# Antibody Fv mutations at the surface of Ycf34

The target was the bacterial iron-sulfur protein Ycf34, possibly a single domain of it. All structures and effects on binding were computed, not measured.

Target sequence: MCICVDCRWVDRCQAYHAVERQHGVDHLSDVPDFEPRSPRIHVSVMDLPGGGAGIEWDVRACSSFTPDPGRWGRLRPGQAVPD

Starting Fv: VH: QVQLQESGAELVRPGASVKLSCKASGYTFTSYDMNWVKQRPGQGLEWIGNIDPDDGETNYNQKFKDKATLTVDKSSNTAYIQLSSPTSEDSAVYYCTRGEIIDIYWGQGTTLTVSA VL: DIQLTQSPALMSASPGEKVTMTCSASSSDGLLYWYQQKPRSSPKPWIYLFTNLQSGVPARFSGSGSGTSYSLTISSMEAEDAATYYCQQHYDYLSTFGGGTKLELK

H: and L: mark the binder's heavy and light chains, each numbered sequentially; unprefixed residues belong to the target.

The starting heavy chain lay across helical Q14 and the loop around E35, with H:D52 and H:E57 forming salt bridges to R37. The light chain covered the strand residues I41, V43, I55 and W57, chiefly through L:F50, while L:D92 paired with R40.

## 1. L:G30L, L:F50I, L:T51I

L:G30 grazed I41, L:F50 covered I41, V43, I55 and W57, and L:T51 rested on I55. Applied to the starting design, these mutations were predicted to strongly disfavor binding. No reliable pose emerged. Isoleucine may cover the hydrophobic strands less well than a ring, though the changes were not separated.

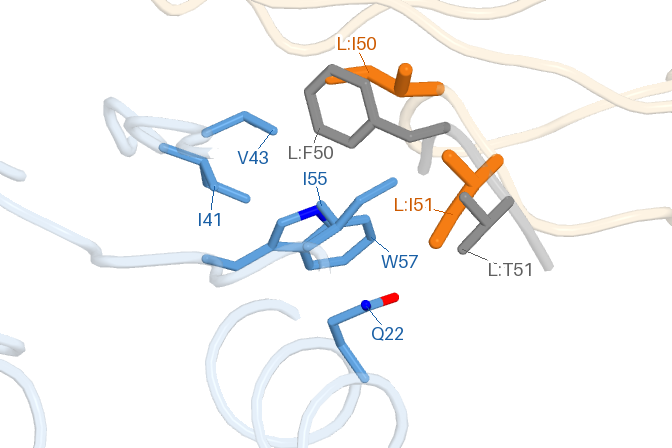
L:F50I and L:T51I near I41, V43, I55 and W57, with old side chains gray, new ones orange and target residues blue. Only one of the repeated predictions is pictured each time, with dashes for its possible hydrogen bonds; the description keeps to bonds found in a majority of the models.

## 2. H:Y32H, L:S28Y, L:L49V

H:Y32 hydrogen-bonded to Q14 and leaned on E35, L:S28 brushed I41 and V43, and L:L49 met W57. With all three replaced, predicted binding was greatly diminished. The placement was uncertain; tyrosine might crowd the strands, or valine fall short of W57.

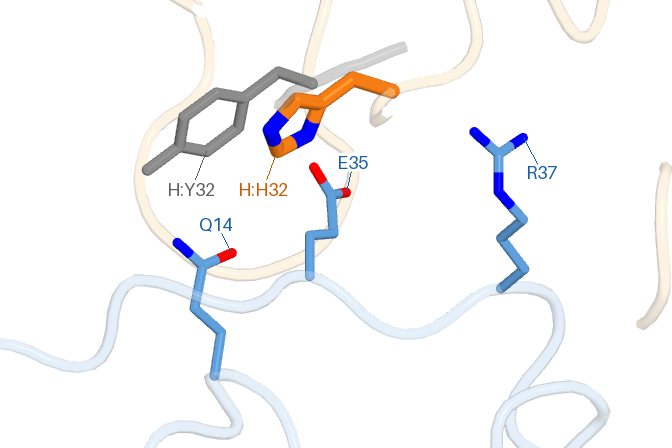
H:Y32H with Q14, E35 and R37.

## 3. H:Y32F

This candidate removed only the hydroxyl of H:Y32, the partner of Q14. The modelled complex stayed about as strong as before. Phenylalanine kept the E35 contact but lost the hydrogen bond, and framework residue L:Y70 left I55. Both interactions appeared dispensable, and tyrosine was kept.

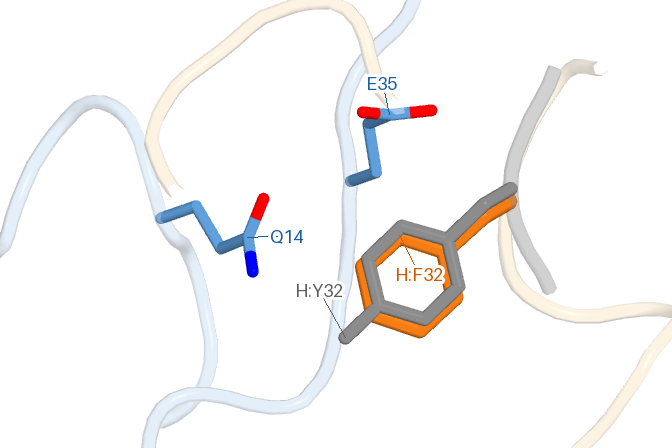
H:Y32F with Q14 and E35.

## 4. L:D29I

In CDR-L1, L:D29 shared a main-chain hydrogen bond with I41. Isoleucine there sharply weakened predicted binding and left no dependable pose. It could in principle make the same bond, so perhaps its branching disturbed the loop, or the lost charge mattered near R40.

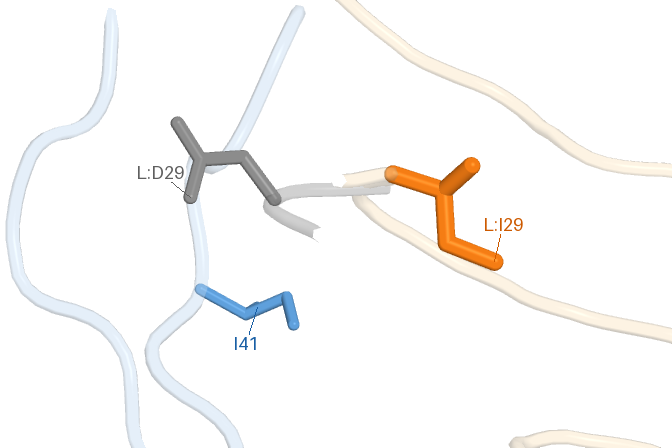
L:D29I overlaid on the earlier pose, beside I41.

## 5. H:E57L, L:D29A, L:Y91I

H:E57 paired with R37, L:D29 bonded to the I41 backbone, and L:Y91 just reached R40. Applied together, the mutations disfavored binding in the prediction. The pose was unresolved, but removing acids near the target's arginines was a plausible cost.

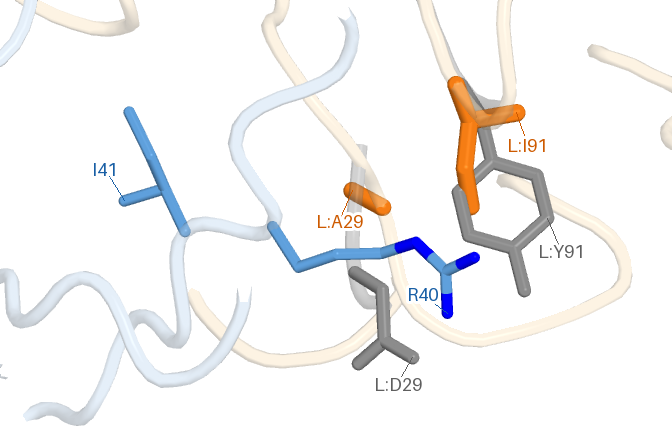
L:D29A and L:Y91I with R40 and I41.

## 6. L:F50D, L:D92H

Here the ring covering the hydrophobic strands and the acid paired with R40 were both replaced. Computed binding was severely diminished, with no trustworthy pose. Burying a charge against I41 and W57 would probably be costly, as might losing the salt bridge.

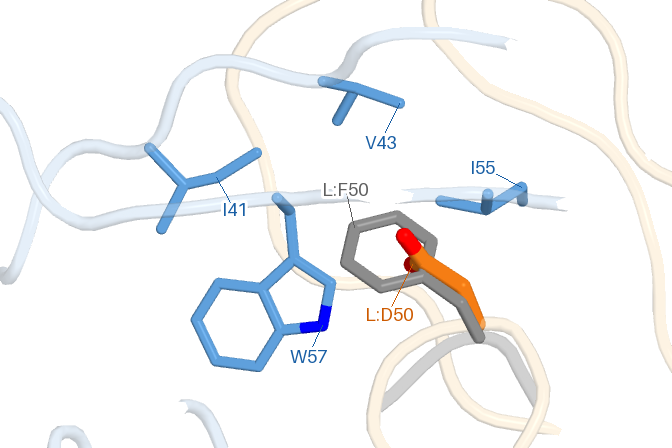
L:F50D overlaid on the earlier pose, with I41, V43, I55 and W57.

## 7. H:E100S, H:I101R

In CDR-H3, H:E100 bonded to E35 through its backbone, and H:I101 nestled among Q14, A15, E35, P36 and P39. Owing to this pair of mutations, the modelled complex weakened greatly. No clear pose formed; a long, charged arginine may not fit the isoleucine's niche.

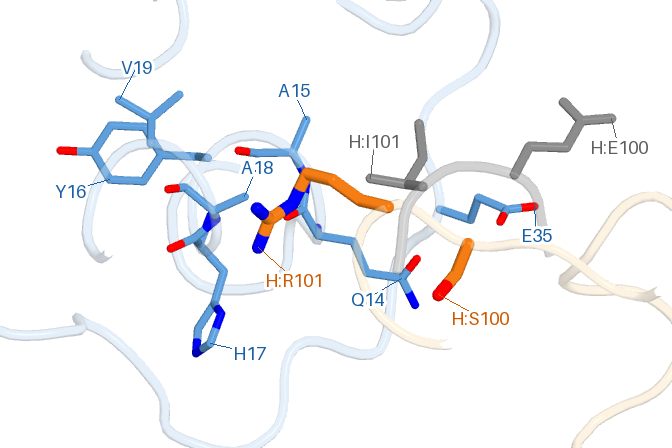
H:E100S and H:I101R overlaid on the earlier pose, with Q14, A15, A18 and E35.

## 8. H:D33Y

In CDR-H1, H:D33 made a backbone hydrogen bond to E35, with their negative charges close together. Tyrosine improved predicted binding. It kept that bond, lay against E35 and R37, and hydrogen-bonded to R37, while H:Y32 lost its E35 contact. Trading repulsion for packing likely explained the gain. This became the best design so far.

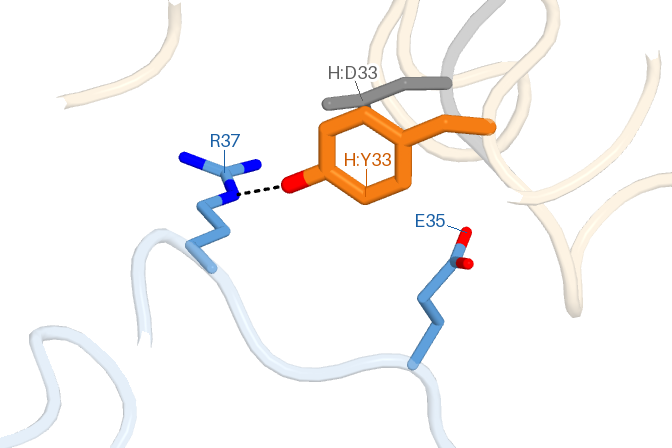
H:D33Y with E35 and R37.

## 9. H:S31L, H:E100P, H:I102L

H:S31 skimmed D33 and E35, H:E100 bonded to E35, and H:I102 rested on Q14. Applied to the best design so far, the set was predicted to heavily disfavor binding. The pose was undetermined. Proline, which restricts the backbone and lacks an amide hydrogen, was one suspect.

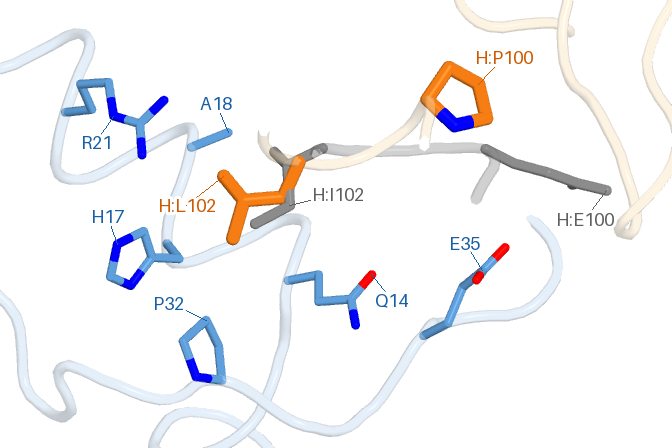
H:E100P and H:I102L near Q14, A18 and E35.

## 10. H:D55Y, H:G99A, L:L49I

H:D55 had no lasting target contact, H:G99 lightly touched E35, and L:L49 leaned on W57. Expected binding was much diminished by these mutations. Without a reliable pose, and with such modest original contacts, the cause remained unclear.

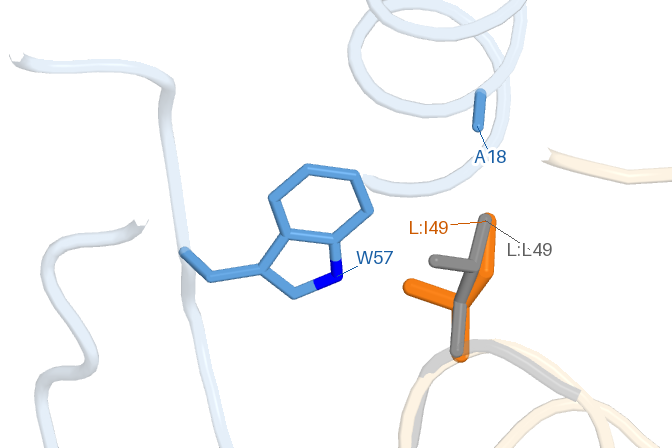
L:L49I overlaid on the earlier pose, with A18 and W57.

## 11. H:I102T, L:D29E

H:I102 sat against Q14, while L:D29 now touched R40 as well as bonding to I41. Owing to these mutations, the modelled complex strengthened. Threonine hydrogen-bonded to Q14, and glutamate preserved both the contacts and the charge of aspartate. A polar partner may suit Q14, although either mutation could have supplied the gain. Both were carried forward.

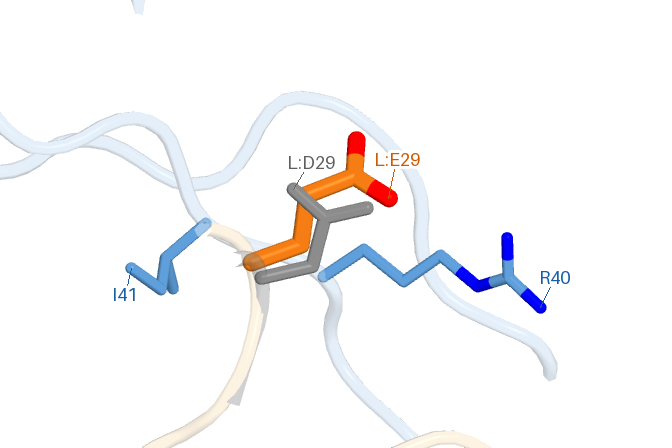
L:D29E with R40 and I41.

## 12. H:E100P, H:I101V, L:E29D

H:E100 and H:I101 both made backbone bonds to E35, H:I101 filled its niche, and L:E29 met R40 and I41. The combination greatly weakened predicted binding, leaving no credible pose. Aspartate had been tolerated at L:29 earlier, so proline or the smaller valine seemed likelier causes.

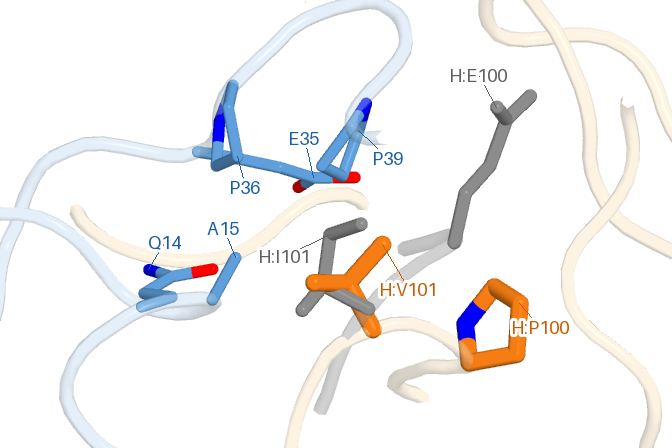
H:E100P and H:I101V with Q14, A15, E35, P36 and P39.

## 13. H:S31N, H:D52L, L:Y48L

H:S31 grazed E35, H:D52 formed a salt bridge with R37, and framework residue L:Y48 hydrogen-bonded to R21. Applied together, the mutations favored binding in the model, and all were kept.

H:N31 bonded to the D33 backbone, H:L52 lay against R37, and L:L48 had no stable contact. Elsewhere, H:E57 regained its R37 salt bridge, L:L31 reached W57 and L:N52 met R21. Arginine can accept packing along its chain while acids pair with its tip, which may have helped, though no mutation was tested alone.

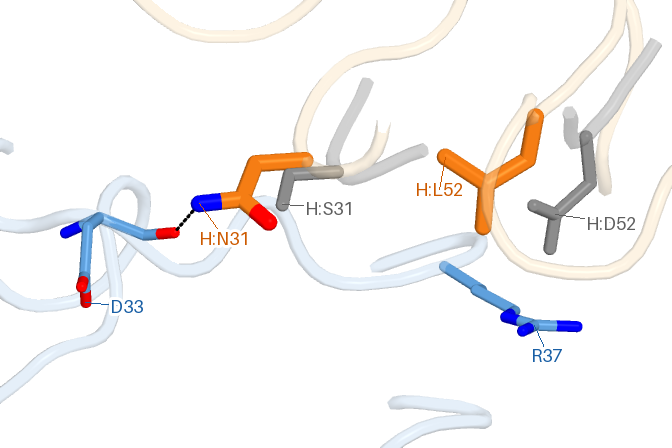
H:S31N and H:D52L with D33 and R37.

## 14. H:Y32N

Here H:Y32, by now resting on Q14 and E35, was examined again. Predicted binding was essentially unaffected by asparagine. It hydrogen-bonded to Q14, while H:I101 lost contact with P39. The position apparently did not require a ring, but tyrosine stayed.

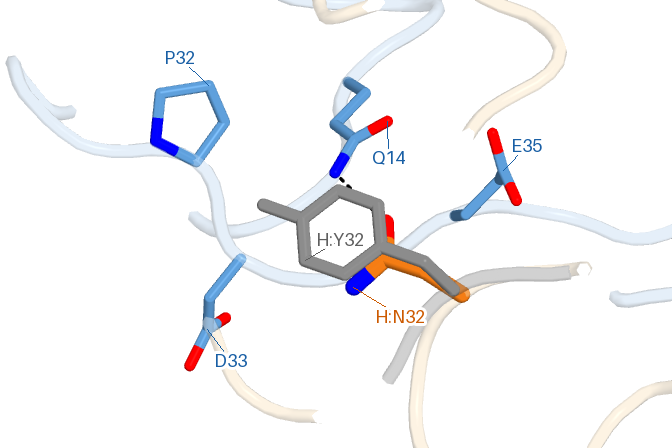
H:Y32N with Q14, D33 and E35.

## 15. H:L52D, H:E100P, H:T102I

H:L52 lay on R37, H:E100 bonded to E35, and H:T102 now only brushed Q14 and A18. Owing to these mutations, the computed complex weakened drastically and had no settled pose. The two reversions restored previously tolerated residues, again suggesting that proline disrupted CDR-H3.

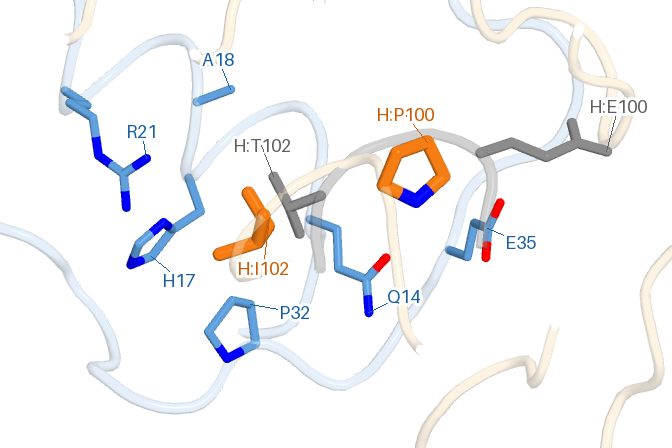
H:E100P and H:T102I near Q14, A18 and E35.

## 16. H:Y32T, H:I101F, L:Y91D

H:Y32 touched Q14 and E35, H:I101 contacted Q14, A15, E35 and P39, and L:Y91 rested on R40. The mutations substantially weakened predicted binding.

H:T32 bonded to E35, and H:F101 left E35 while reaching A18, I41 and W57. L:D91 found no lasting partner. H:T102 gained contact with Q14 and L:D92 with S38, but the backbone bonds from H:E100 to E35 and L:E29 to I41 disappeared, as did the packing of L:F50 on I41. The bulkier ring may have displaced these anchors, though its effect was not isolated.

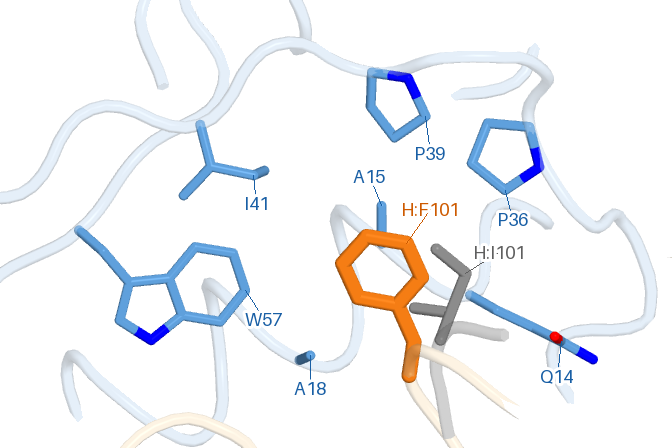
H:I101F with Q14, A15, A18, P39, I41 and W57.

## The resulting design

Candidate 13 was the best overall, carrying H:S31N, H:D33Y, H:D52L, H:I102T, L:D29E and L:Y48L. Its predicted binding was far better than that of the starting design, with moderate confidence in the modelled interface.

Final Fv: VH: QVQLQESGAELVRPGASVKLSCKASGYTFTNYYMNWVKQRPGQGLEWIGNILPDDGETNYNQKFKDKATLTVDKSSNTAYIQLSSPTSEDSAVYYCTRGEITDIYWGQGTTLTVSA VL: DIQLTQSPALMSASPGEKVTMTCSASSSEGLLYWYQQKPRSSPKPWILLFTNLQSGVPARFSGSGSGTSYSLTISSMEAEDAATYYCQQHYDYLSTFGGGTKLELK

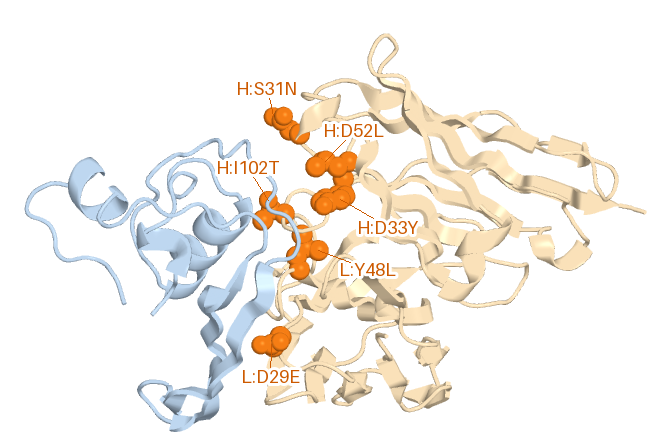
The final complex, with the target pale blue, the binder pale orange and mutated side chains as orange spheres.

## What the predictions favored

Along the target's D33–R37 loop, the predictions favored backbone bonds to E35 from H:33, H:100 and H:101, and tyrosine rather than an acid at H:33, the only gain traced to a single mutation. R37 was best served by packing from H:Y33 and H:L52 alongside the acids H:D55 and H:E57. Small polar residues at H:31 and H:102 accompanied gains, while H:32 accepted either phenylalanine or asparagine.

The best design kept isoleucine at H:101, between the helix and P39. It covered the hydrophobic strands with aromatic L:F50 and the leucines L:L31 and L:L49. Around R40 it placed L:Y91 and the acids L:E29 and L:D92, with L:E29 also bonded to the I41 backbone.

The clearest mutation to avoid was L:D29I. Proline at H:100 and replacements of H:I101, L:L49 or L:F50 also consistently accompanied large predicted losses, though always alongside other mutations.